# Reading a minibinder interface, edit by edit

The target is the sulfur carrier subunit of molybdopterin synthase from a Planctomycetaceae bacterium. Its binding site is a hydrophobic patch of strands, bordered by loops, a short stretch of helix and several charged side chains.

Target sequence: MQVTVEYAAQIKSIAGVAREVIELDGPCPVADIARRVASARGEDLAEILLDENDQPRPSILVFRGEDQVRWDDTSTIVSDGDTITLLSPVSGG

The starting design, a helical minibinder of 74 residues: SIEEEAANFDLDDDQLPRIIRAMKKLLRQIARRIEENRGDDELGRRLRRRYREIAAFLEILLVALEERRRAAQQ

On the target, L61, F63 and L87 form the patch, E6, E66 and D67 supply negative charge, and K12 and R19 supply positive charge. All structures and outcomes here are computed, and none is confirmed by experiment. Each round edits the parent, meaning the best binder design so far.

## 1. E53R

What happens when E53R reverses a charge in the binder's third helix? Predicted binding is essentially unchanged. Neither glutamate nor arginine makes a lasting contact with the target, which probably explains the indifference. The parent stays.

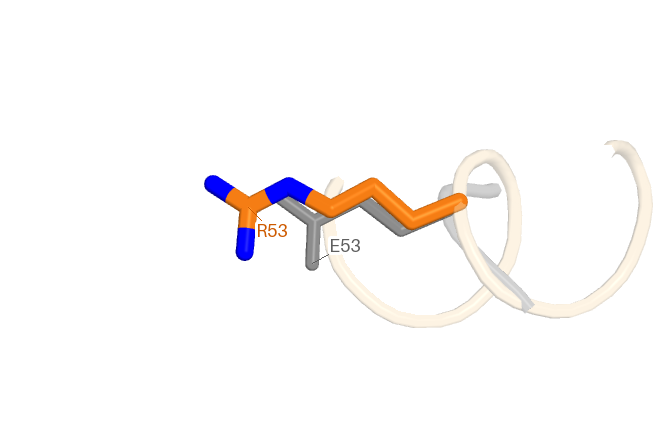
E53R, with the old side chain gray and the new one orange; target residues, blue in other close-ups, are too distant to draw. Throughout, dashed lines are the polar contacts of just the one model drawn; the text counts only contacts that most of the models share.

## 2. D10S and K25A

How does the binder fare with D10S in its first loop and K25A in its second helix? It is predicted to bind worse, and both edits are dropped. In the parent, D10 forms a salt bridge with target K12, and K25 forms another with target D67. The variant cannot be placed reliably on the target. Removing two charge pairs may be the cause, but their shares cannot be separated.

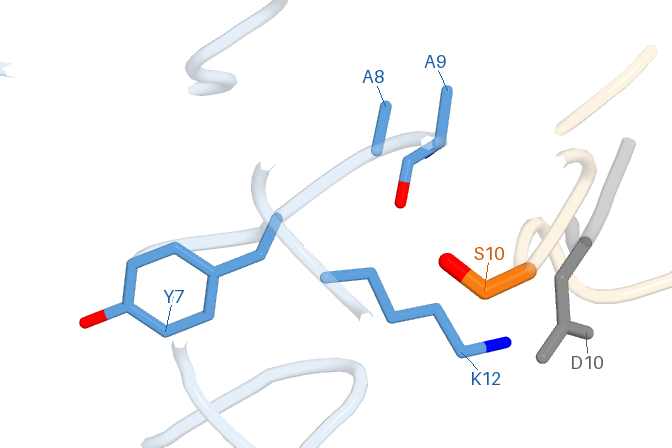
D10S overlaid on the parent's pose, with target Y7, A8, A9 and K12.

## 3. E5F and R21E

What follows from E5F in the first helix with R21E in the second? Predicted binding is reduced, so the parent remains. Binder E5 only grazes target S91 and G92, whereas R21 lies against target E66 in a salt bridge. A glutamate there could repel E66, though the variant's placement is uncertain and the phenylalanine may also contribute.

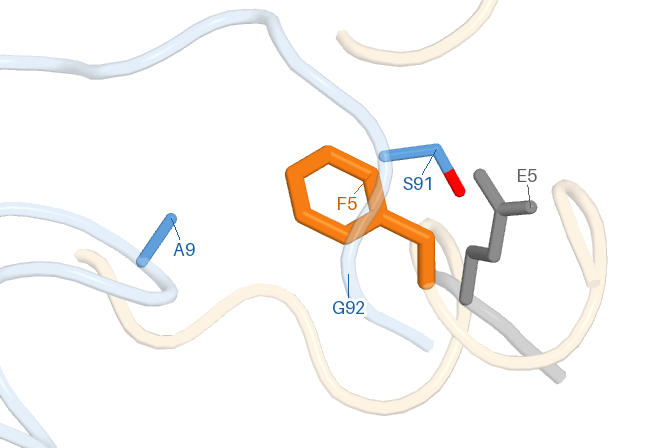
E5F beside target A9, S91 and G92.

## 4. D10N and R18N

Suppose two asparagines come in, D10N in the loop and R18N in the second helix: what then? The variant is inferior by the score and is set aside. The parent's R18 pairs with target E6 and rests against E66, while its D10 pairs with target K12. No dependable arrangement emerges for the variant, plausibly because neutral amides cannot form either salt bridge.

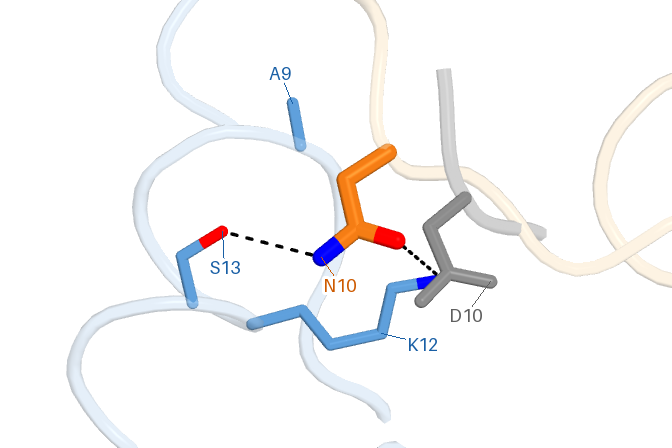
D10N with target A9, K12 and S13.

## 5. R18Y and F57Y

What about two tyrosines, R18Y and, in the third helix, F57Y? Together they are predicted to diminish binding, and neither is kept. The first removes the charge that pairs with target E6. The second adds a hydroxyl to a ring lying against nonpolar target L87 and P89. Either could be costly, and the modelled complex is too uncertain to say which.

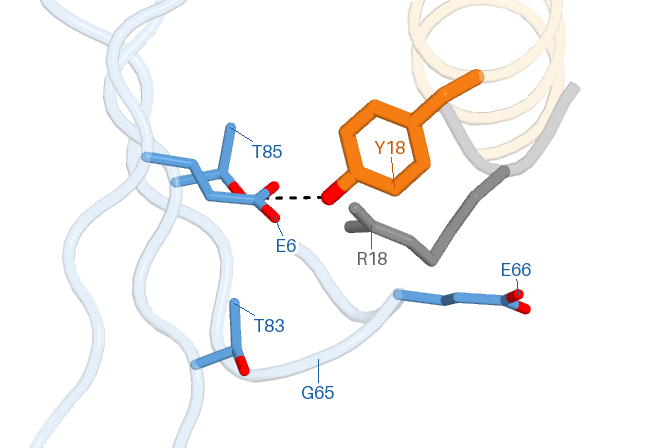
R18Y among target E6, G65, E66, T83 and T85.

## 6. E5L and E35A

Does it matter if E5L and E35A remove a glutamate from each of the first two helices? The result is a poorer predicted binder, and the parent stands. Binder E5 merely brushes target S91 and G92, and binder E35 has no persistent partner on the target. Yet the variant finds no clear binding position, a result these contacts do not explain.

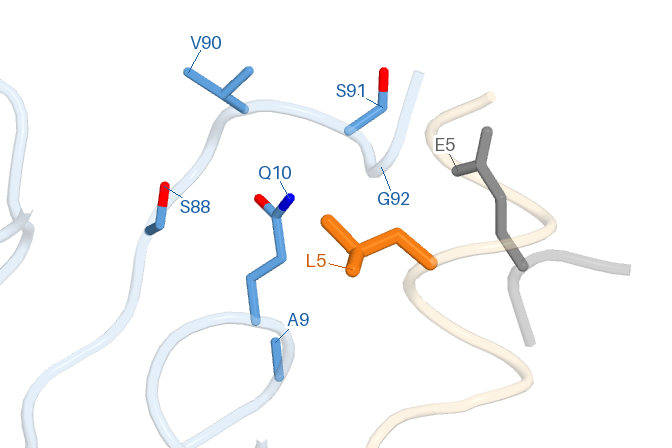
E5L near target A9, S88, V90, S91 and G92.

## 7. D10N and D12A

What if D10N and D12A neutralize two aspartates in the loop? Predicted binding stays about level, and the parent is retained. Binder N10 replaces the salt bridge to target K12 with hydrogen bonds, while A12 gives up the bridge to target R19 and hardly reaches it. Hydrogen bonding seems an adequate substitute at position 10, which casts suspicion on R18N in round 4.

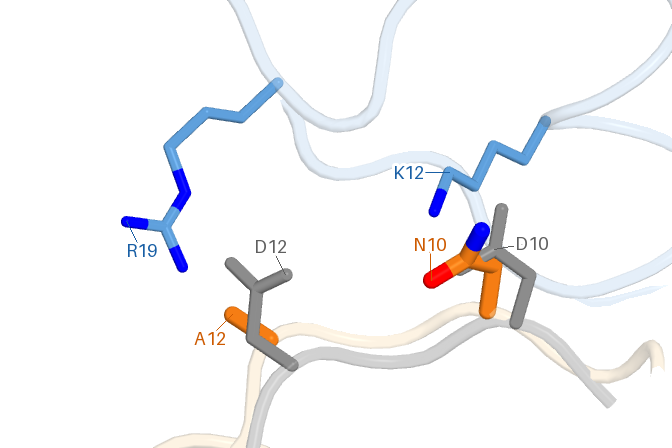
D10N and D12A with target K12 and R19.

## 8. Q15K and I54M

Where do Q15K in the second helix and I54M in the third lead? This design is predicted to bind worse and is not carried forward. In the parent, Q15 hydrogen bonds to target E6, and I54 leans on target L61. Lysine might seem a natural partner for E6, but target R19 is also nearby and could repel it. Without a trustworthy placement, methionine remains just as much a suspect.

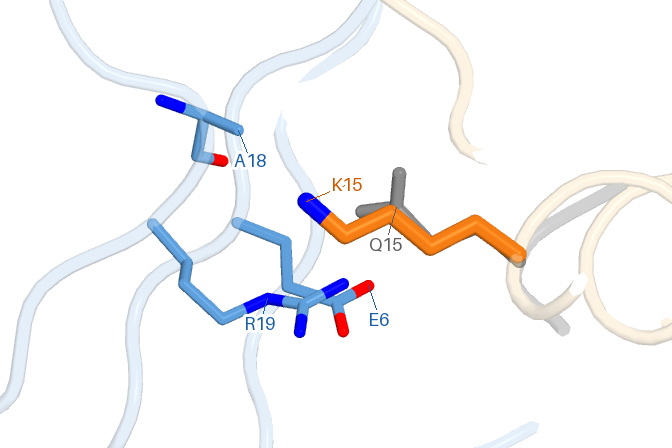
Q15K overlaid on the parent's pose, with target E6, A18 and R19.

## 9. Q15L and A22M

How does a more hydrophobic second helix, with Q15L and A22M, compare? It is about equal by the score, so the parent holds. Binder L15 loses the hydrogen bond to target E6. M22 keeps alanine's contacts with target F63 and E66 and extends to T85, which binder I19 stops touching. Binder D12 also gains a salt bridge to target K12, so gains and losses may cancel.

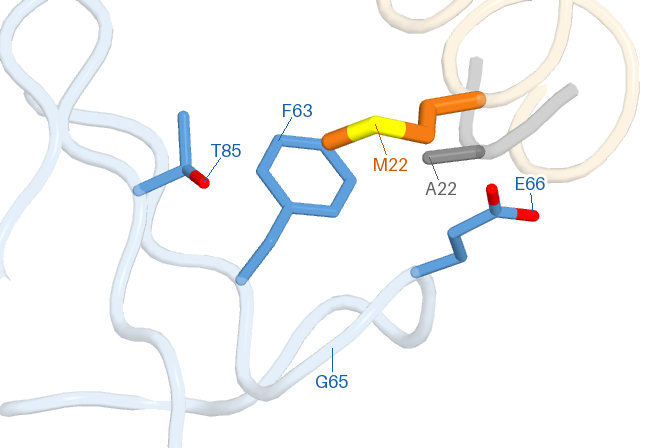
A22M with target F63, G65, E66 and T85.

## 10. D10T

What does D10T do alone in the loop? It leaves predicted binding much as it was and is not adopted. Threonine stays against target K12, exchanging the salt bridge for hydrogen bonds, as asparagine does. A negative charge therefore seems dispensable here when a polar side chain can still engage the lysine.

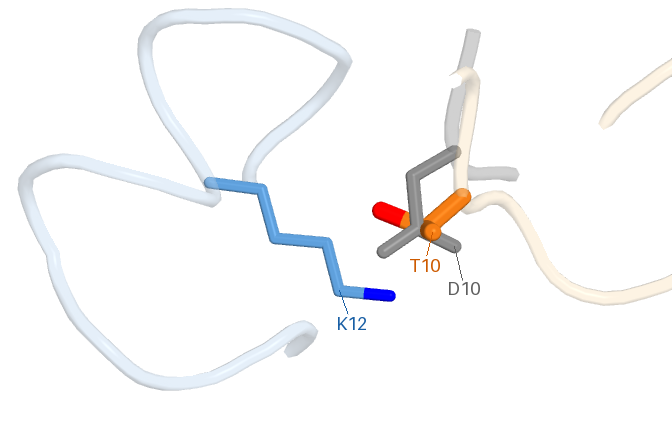
D10T beside target K12.

## 11. E5D and D10N

And if D10N is paired with E5D, a shorter acid in the first helix? Predicted binding is about unchanged, as is the choice of parent. Binder D5 settles against target S91, and N10 hydrogen bonds to target K12, S13 and the backbone of A9. Meanwhile binder Q15 leaves target E6 for the backbone of Y7. The rearranged polar network appears to be worth no more than the old one.

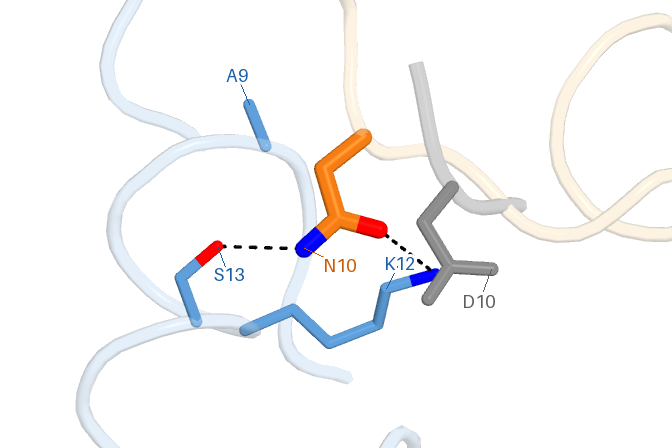
D10N among target A9, K12 and S13.

## 12. F9I and E53R

What comes of combining F9I in the loop with E53R? Predicted binding is improved, and this variant becomes the parent. Binder I9 touches target A9 less than phenylalanine did, and R53 still has no steady partner. Nearby, binder D10 gains contact with target A9 and a hydrogen bond to S13, and binder D12 adds a salt bridge to target K12. Since E53R alone is neutral, F9I is the likelier cause, perhaps because a smaller side chain lets the loop settle closer.

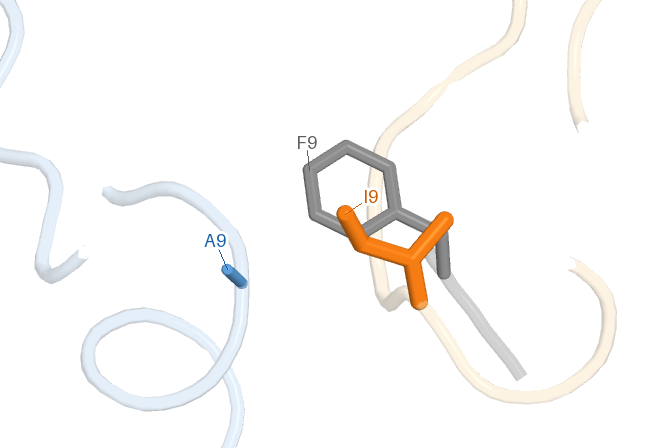
F9I beside target A9.

## 13. D12A and I54L

How does this parent respond to D12A in the loop and I54L in the third helix? The pair is predicted to boost binding, and both edits are carried forward. Binder A12 gives up salt bridges to target K12 and R19, while position 54 shifts from target L61 to P89. Binder Q15 gains a hydrogen bond to the backbone of target A18. The lost bridges appear expendable, though neither edit can claim the gain alone.

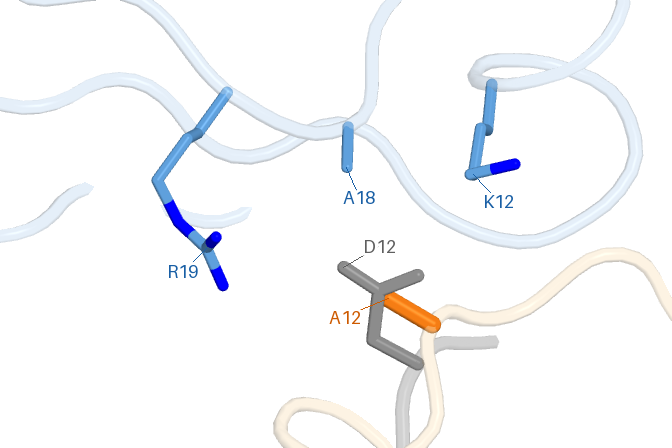
D12A with target K12, A18 and R19.

## 14. L11P and I19Y

What is the effect of L11P in the loop with I19Y in the second helix? The variant is a far poorer predicted binder and is discarded. In the parent, L11 sits against target A8 and I19 against target T85. Proline could distort the loop, and tyrosine could crowd the target's strands, but with no convincing placement both remain guesses.

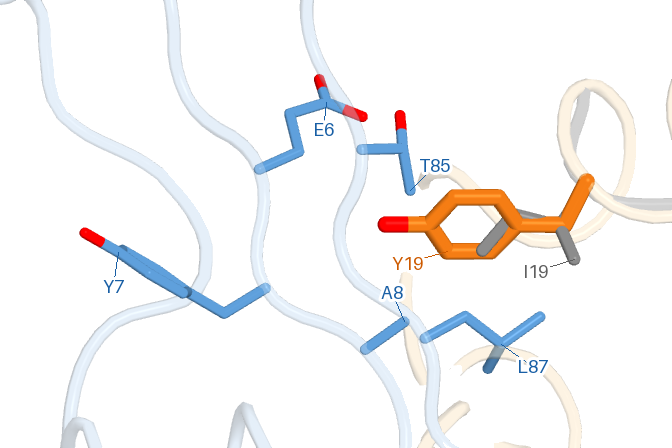
I19Y overlaid on the parent's pose, with target E6, Y7, A8, T85 and L87.

## 15. L11I

What does moving a side-chain branch point, with L11I, do in the loop? The design is superior by the score and takes over as parent. Isoleucine rests on target A8 just as leucine did. Binder Q15 gains contact with target E6 and loses a hydrogen bond to the backbone of Y7. Branching nearer the backbone may favor a suitable loop shape, although the contacts offer no clear explanation.

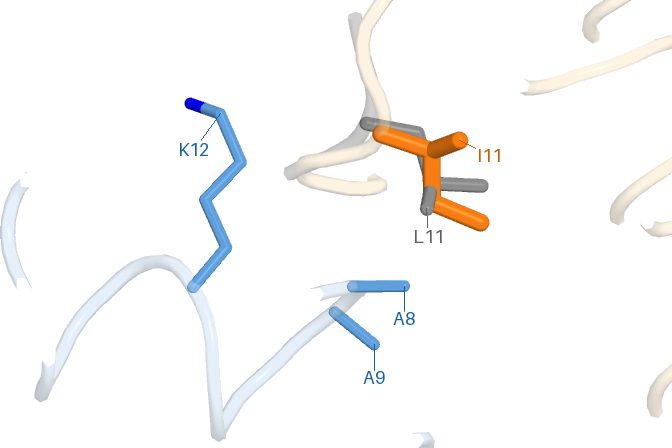
L11I with target A8, A9 and K12.

## 16. Q15D

How is an acid received in the second helix, through Q15D? Predicted binding is reduced, so glutamine stays. Binder Q15 touches target E6 and hydrogen bonds to the backbone of A18. Aspartate instead forms a salt bridge with target R19, but binder D14 loses its own bridge to that arginine. The new charge also sits near target E6, so the edit seems to trade one bridge for another while adding repulsion.

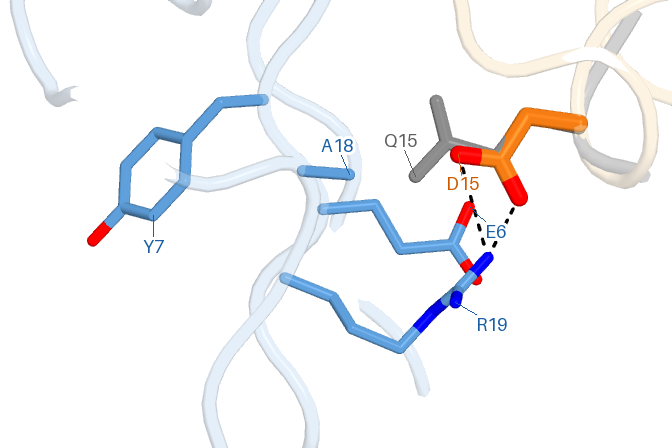
Q15D among target E6, Y7, A18 and R19.

## 17. R18L

What happens when R18L puts a nonpolar side chain in the second helix? The variant is predicted to bind far worse, and arginine is retained. The parent's R18 forms a salt bridge with target E6, lies against E66 and hydrogen bonds to T85. Leucine can make neither polar interaction, and the complex becomes poorly defined. This single edit suggests that losing R18 also hurts in rounds 4 and 5.

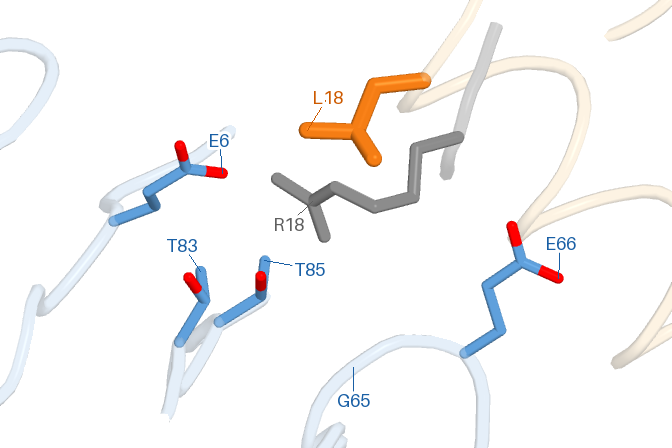
R18L overlaid on the parent's pose, with target E6, G65, E66, T83 and T85.

## 18. Q15Y and A22M

What do two larger side chains, Q15Y and A22M, bring to the second helix? The design is far inferior by the score, and the parent stays. Binder Y15 contacts target E6, A18 and R19, hydrogen bonding to R19 in place of the A18 backbone. M22 again reaches target T85 as binder I19 loses it. Because A22M is tolerated alongside Q15L in an earlier parent, tyrosine's bulk may be responsible, but the contacts do not explain so large a drop.

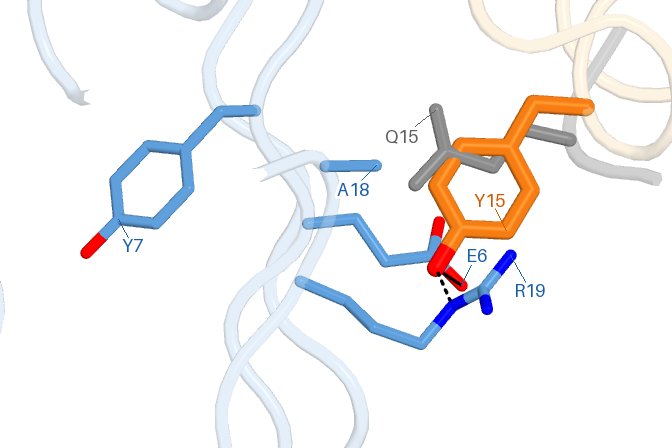
Q15Y with target E6, Y7, A18 and R19.

## What this target wants

The best design comes from round 15. It carries F9I, L11I, D12A, E53R and I54L, and is predicted to bind far better than the start, in a confidently modelled complex.

Its sequence: SIEEEAANIDIADDQLPRIIRAMKKLLRQIARRIEENRGDDELGRRLRRRYRRLAAFLEILLVALEERRRAAQQ

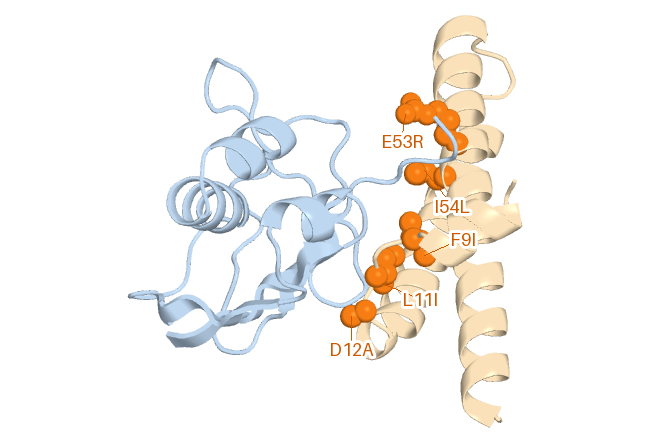
The whole final complex, with the target pale blue, the binder pale orange and side chains that differ from the start as orange spheres.

The predictions favor a second helix that meets the target's acids with positive charge. Binder R18, facing target E6 and T85, has the clearest support. Binder R21 and K25 pair with target E66 and D67, though the evidence for them comes only from double edits. Nonpolar side chains cover the neighboring surface: binder I19, A22, M23 and L26 lie over target T85, F63 and L61, and binder L54 and F57 over target P89 and L87.

In the binder's loop, the predictions favor isoleucine at positions 9 and 11, and a polar residue at 10 that engages target K12, whether aspartate, asparagine or threonine. Alanine suffices at 12. At binder position 15, between target E6 and R19, neutral glutamine is a good modelled fit. Above all, the predictions argue against replacing R18 or placing an acid at 15. With less certainty, they also disfavor lysine or tyrosine at 15, an acid at 21, and proline at 11 combined with tyrosine at 19.